# Antibody Substitutions Against Repressor

The target, Repressor: MCYDYSKLAGRIVEKFGTQYNFAIAMGLSERTISLKMNGKVSWKDTEITKACKLLDLETNFIHLYFFKEKVHVCEQR

The starting antibody Fv, numbered sequentially along each chain: VH: EVQLQQSGAELVKPGASVKLSCTASGFTFTSGFMHWVKQRPEQGLEWIGRIDPLTGNTKYDPKFQGKATITADTSSNAAYLQLSSLTSEDTAVYFCARMGGTSNYWGQGTLVTVSS VL: DIVLTQSPASLAVSLGQRATISCRASESLSLVPFDDLHWYQQKPGQPPKLLIYRASNLASGIPTRFSGSGSRTDFTLTINPVEADDVATYYCQQSLGSPRAFGGGTKLEIK

Computed backbone of the complex, before any changes:
Amino acid sequence: MCYDYSKLAGRIVEKFGTQYNFAIAMGLSERTISLKMNGKVSWKDTEITKACKLLDLETNFIHLYFFKEKVHVCEQR
Amino acid sequence: EVQLQQSGAELVKPGASVKLSCTASGFTFTSGFMHWVKQRPEQGLEWIGRIDPLTGNTKYDPKFQGKATITADTSSNAAYLQLSSLTSEDTAVYFCARMGGTSNYWGQGTLVTVSS
Amino acid sequence: DIVLTQSPASLAVSLGQRATISCRASESLSLVPFDDLHWYQQKPGQPPKLLIYRASNLASGIPTRFSGSGSRTDFTLTINPVEADDVATYYCQQSLGSPRAFGGGTKLEIK
Repeated sequence: MCYDYSKLAGRIVEKFGTQYNFAIAMGLSERTISLKMNGKVSWKDTEITKACKLLDLETNFIHLYFFKEKVHVCEQR
Repeated sequence: EVQLQQSGAELVKPGASVKLSCTASGFTFTSGFMHWVKQRPEQGLEWIGRIDPLTGNTKYDPKFQGKATITADTSSNAAYLQLSSLTSEDTAVYFCARMGGTSNYWGQGTLVTVSS
Repeated sequence: DIVLTQSPASLAVSLGQRATISCRASESLSLVPFDDLHWYQQKPGQPPKLLIYRASNLASGIPTRFSGSGSRTDFTLTINPVEADDVATYYCQQSLGSPRAFGGGTKLEIK
């Protein structure tokens, strides 16, 4: 699973300034958020719902933030 | 350098419509919301609504439902505010703004004067 | 809708003294651990300028004589010491709920 989180990252910086502040609001460690943003740890459905509330995102658009596949990078074998 | 450049002042007749523009530069247009704020002469600030340029999704203060329409164009990095069925109550300065947590930028404001 | 009530509506303070402006929200603005309450300064003919974000964080380029405090429903902007350049109208603003809301404003004057 290889997702492009660039739009999500932009929203996080605009709302919270840092990934650290976002992690605090999520009730997660900064390391955990970093691992999720780097594709090392998956997002739970409850975490996506909470992130949308925190970032004022409509849930019918979550695919643009959490499930946008990377072009060419996602062709691992 | 961040800049929000708004269109020029408007003098319009009651019952007409007007479309104001706000062109953004110096930041990623689709990473946050564009907001519109009304300020009547010698009065406070009223939030009209905002748009998510990435999705086109809008939210409005109920007071502006049916009065205001907010749109955005990602190819030109512009947000727009259309005001319909203008009355004297619509005479105001209209600001566009980027009101993120750490990103806070405002346009210079556009005066709309509705006169019979 | 979340209503913000600012007090006082106007305030006259001597140069060098402390000014205190209050903002009360009709609902808690806490999104733990943050409060989504912001303070703006507006001078005539200018757009609003952010002073304080999330209740207590000083915005970039703002002098340390501005500070914010409070949580949940009760918030305070403090200007200490007041300088001549601080003559302006001050607004609180909440970004937790929809619609977003501004307080009614507080005019600060030098007496």

All structures and changes in binding described here were predicted, not measured.

## Round 1

VL R54 in CDR-L2, hydrogen-bonded to the backbone of target K15 and F16, became F. The predicted loss was large. No reliable binding pose emerged, plausibly because phenylalanine cannot donate those bonds.

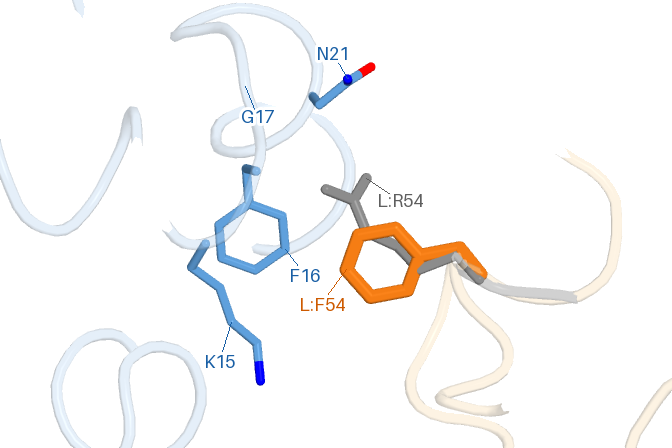
R to F at VL position 54, overlaid on the earlier pose near target K15 and F16, with the old side chain gray, the new orange and target residues blue. Dashes in these pictures mark polar contacts in a single prediction; the text follows the consensus of the predictions, so the two can differ.

## Round 2

CDR-H1 took two substitutions, G to V at VH position 32 and F to Y at 33. G32 had grazed target R11 and E14, while F33 lay against R11 and D56. The model found binding far less likely. With no trustworthy pose, neither substitution could be singled out.

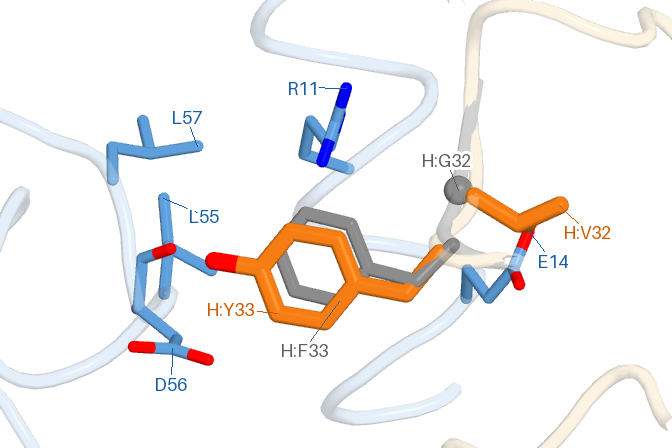
VH V32 and Y33, overlaid on the earlier pose near target R11, E14 and D56.

## Round 3

VH D52 in CDR-H2 became W, and VL R54 became N. The aspartate had formed a salt bridge with target R11 and a hydrogen bond with Y65; the arginine had bonded to the target backbone. A large predicted loss followed. The pose was uncertain, perhaps because two polar anchors changed together.

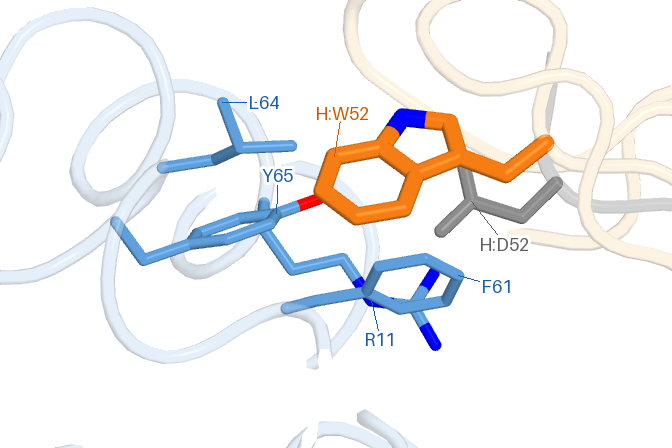
D to W at VH position 52, near target R11 and Y65.

## Round 4

VH S31 became W and VH K59 became F. S31 had touched target G10 and hydrogen-bonded to R11 and E14; K59, in CDR-H2, had formed salt bridges with D56 and E58. Predicted binding was about unchanged, so the starting design remained the running best. W31 kept the G10 and R11 contacts, F59 had no lasting partner, and VH T30 lost its bond to target K7. These contacts did not explain the tolerance.

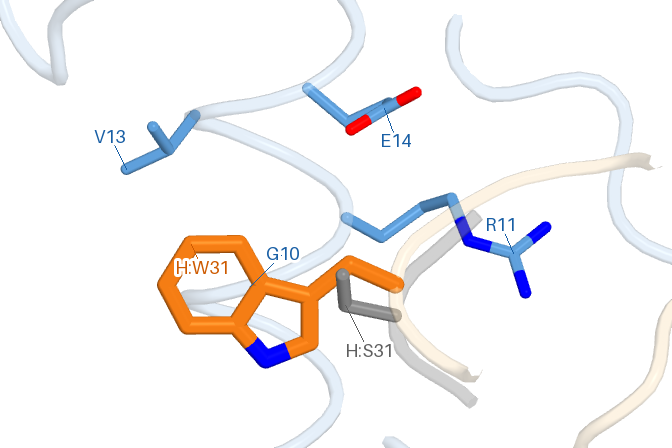
S to W at VH position 31, near target G10, R11 and E14.

## Round 5

VL L31 in CDR-L1, resting against target L54, became V. The model saw essentially no difference, and leucine stayed. Valine still reached L54, suggesting that a shorter hydrophobic side chain sufficed.

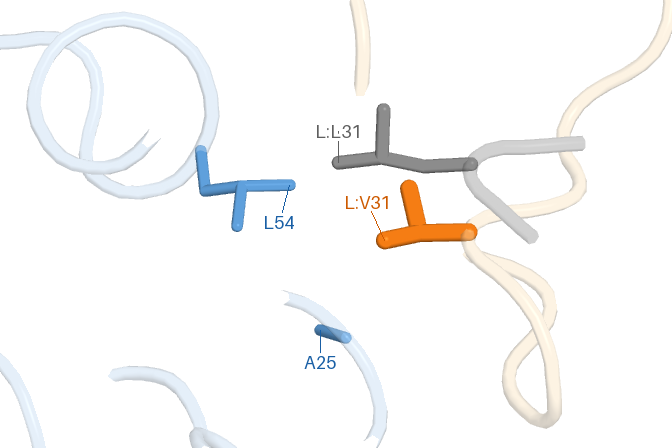
L to V at VL position 31, near target A25 and L54.

## Round 6

VH D52, the partner of target R11 and Y65, became A. In CDR-H3, VH G100, which brushed target E14, became L. Binding was far less likely, by the model. No dependable pose remained; lost polar bonds or crowding near E14 could have been responsible.

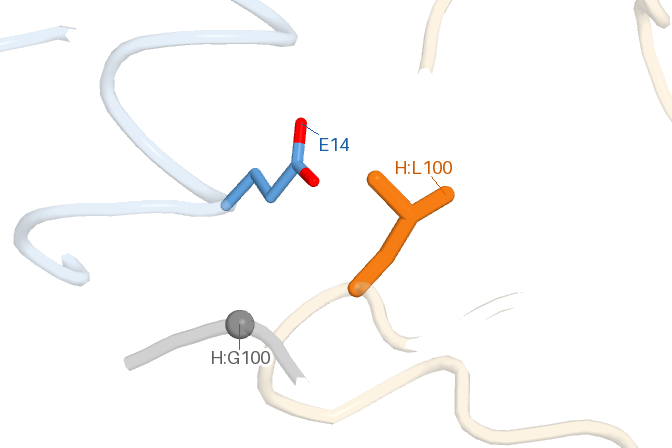
G to L at VH position 100, near target E14.

## Round 7

R to S at VL position 54 replaced the side chain bonded to the backbone of target K15 and F16. The predicted loss was large. The model again found no convincing pose. Serine, like asparagine, can donate hydrogen bonds, so the results with F, N and S suggested a need for arginine's reach or charge.

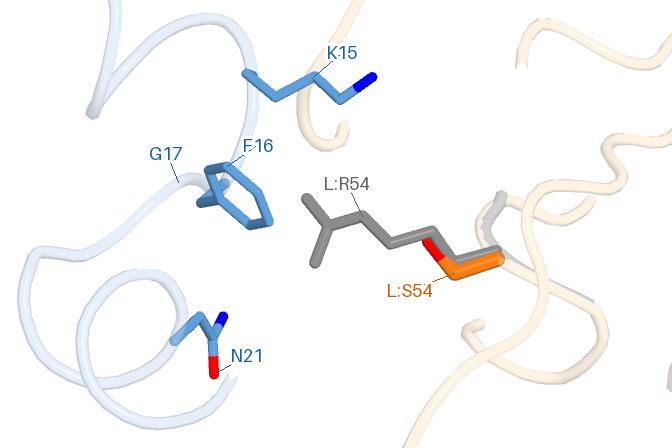
R to S at VL position 54, overlaid on the earlier pose near target K15 and F16.

## Round 8

VL R100 in CDR-L3, which had no persistent target contact, became Y. This gave a predicted gain and a new running best. Y100 hydrogen-bonded to target D56, probably because its rigid ring held a hydroxyl where the carboxylate could accept a bond.

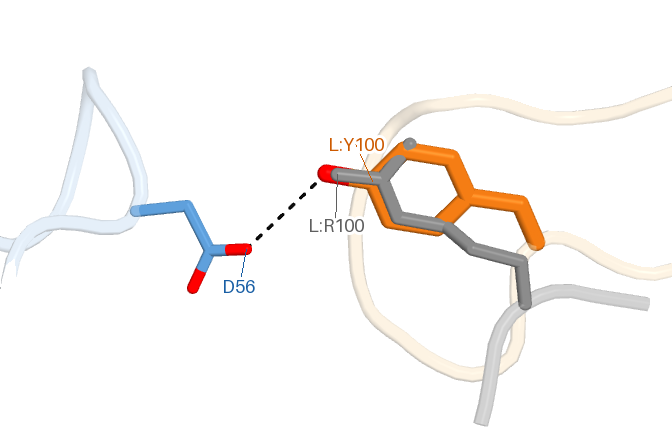
R to Y at VL position 100, near target D56.

## Round 9

CDR-H2 received L to F at VH position 54 and N to G at 57. L54 had nestled against target K7, L64 and Y65, and N57 now lay against E58. The pair made binding more likely, by the model, and both were carried forward.

F54 kept the same partners, while G57 only skimmed E58 and F61. VH T55 gained packing against target L64 and Y65, and VH K59 against E58, although VH S31 and G101 lost backbone hydrogen bonds. A broader ring and a more flexible loop may together have improved the fit.

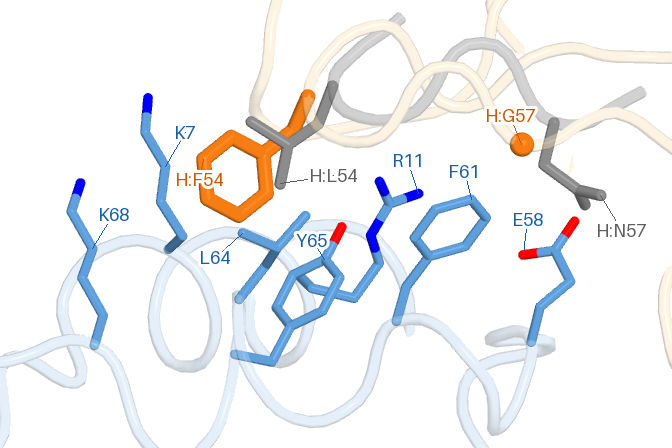
VH F54 and G57, near target K7, E58, F61, L64 and Y65.

## Round 10

VH G32, in slight contact with target R11 and E14, became Q. The result was a large predicted loss. Q32 pressed against E14, and two links disappeared: the salt bridge from VH R98 to E14 and the hydrogen bond from VL S98 to target D56. The added bulk probably disturbed the pairing with E14.

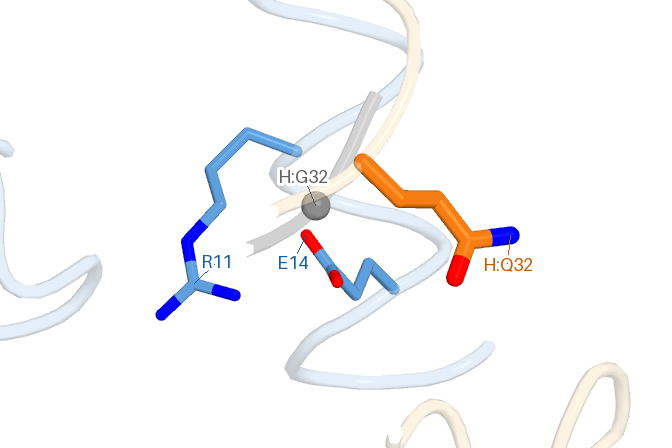
G to Q at VH position 32, near target R11 and E14.

## Round 11

VH G32, beside target R11 and E14, became L. VH K59, which paired with target D56 and lay against E58, became S. The model rated binding less likely. S59 made no sustained contact, while L32 met E14 and the VH R98 salt bridge vanished again. This supported crowding at position 32, though serine may have contributed.

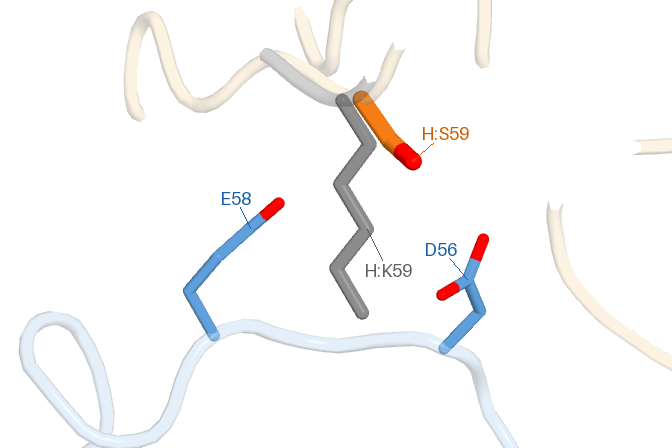
K to S at VH position 59, near target D56 and E58.

## Round 12

VH G57, grazing target E58 and F61, became L, and VL Y100, bonded to target D56, became S. A large loss was predicted. L57 packed against both neighbors, but S100 had no stable partner. VH R50 lost its salt bridge to E58, VH K59 its packing there, and VL S98 its bond to D56. Disruption around these acidic residues seemingly outweighed the added packing.

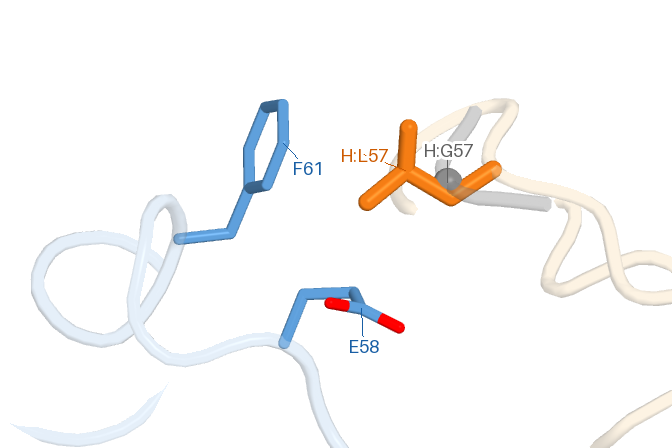
G to L at VH position 57, near target E58 and F61.

## Round 13

VH D52, by now hydrogen-bonded only to target Y65, became Y. Binding became less likely, by the model. Y52 packed against target L57 and Y65, and VL Y100 added packing against D56. These contacts apparently did not make up for the small, charged hydrogen-bond acceptor.

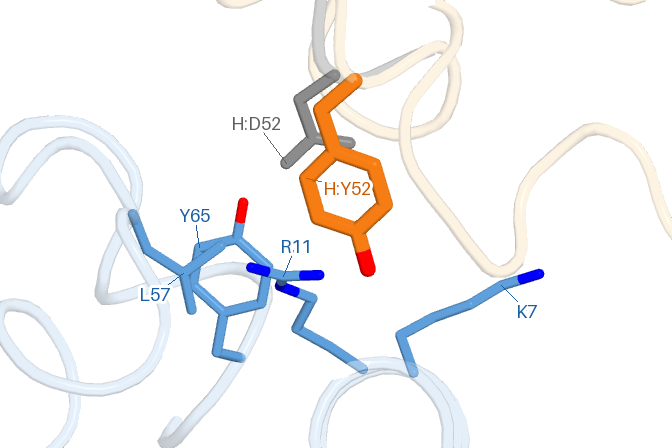
D to Y at VH position 52, near target L57 and Y65.

## Round 14

VH D52, bonded to target Y65, became E, and VH K59, contacting D56 and E58, became F. The predicted loss was large. No credible pose was found. Since F59 had been tolerated in round 4, glutamate's extra length was suspect, although the surrounding design had changed.

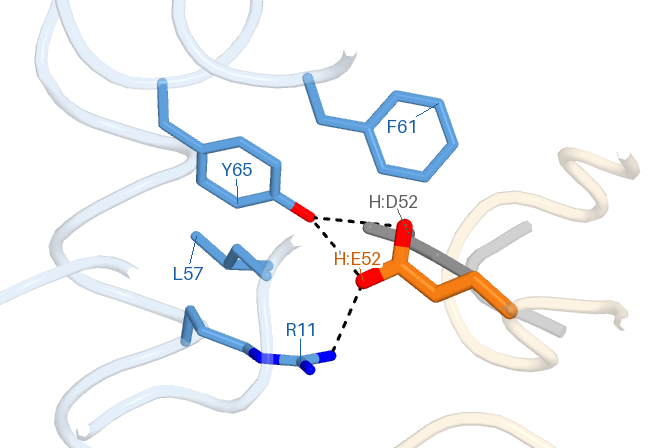
D to E at VH position 52, near target R11 and Y65.

## Round 15

VH S31, now touching only target G10, became Y, and VH K59, against D56 and E58, became H. A predicted gain made this the running best.

Y31 spread across target S6, K7 and G10 and formed a backbone-to-backbone hydrogen bond with R11. H59 hydrogen-bonded to D56 and E58. VL R54 gained a bond to the target E14 backbone, while VH T30 lost its bond to K7. A ring may suit the helix surface left open by G10, but neither substitution was tested alone.

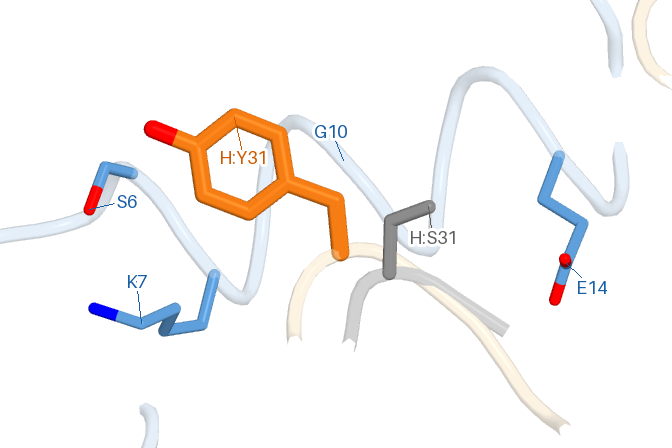
S to Y at VH position 31, near target S6, K7 and G10.

## The final design and what the target favors

The best design carried VH Y31, F54, G57 and H59 with VL Y100. By the model, it was far more likely to bind than the starting antibody.

Its sequence: VH: EVQLQQSGAELVKPGASVKLSCTASGFTFTYGFMHWVKQRPEQGLEWIGRIDPFTGGTHYDPKFQGKATITADTSSNAAYLQLSSLTSEDTAVYFCARMGGTSNYWGQGTLVTVSS VL: DIVLTQSPASLAVSLGQRATISCRASESLSLVPFDDLHWYQQKPGQPPKLLIYRASNLASGIPTRFSGSGSRTDFTLTINPVEADDVATYYCQQSLGSPYAFGGGTKLEIK

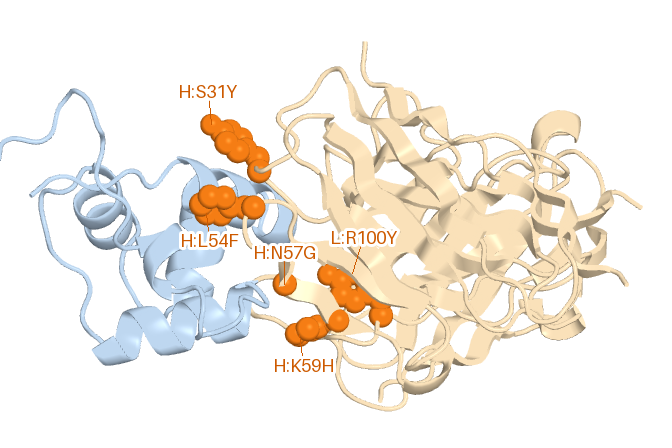
The final complex, with the target pale blue, the binder pale orange and the changed side chains as orange spheres.

The predictions favor arginine at VL 54 for the target backbone around K15, and aspartate at VH 52 for target Y65. They also favor preserving the salt bridge from VH R98 to target E14. The acidic target pair D56 and E58 suits hydrogen-bond donors: VL Y100, VH R50 and VH H59.

Aromatic rings at VH 31 and 54 appear to suit the target helices around G10 and Y65, though each arrived with another substitution. VL 31 tolerates leucine or valine. The predictions argue against replacing VL R54 or VH D52, enlarging VH G32, or accepting extra packing at the expense of the polar links to target E14, D56 and E58.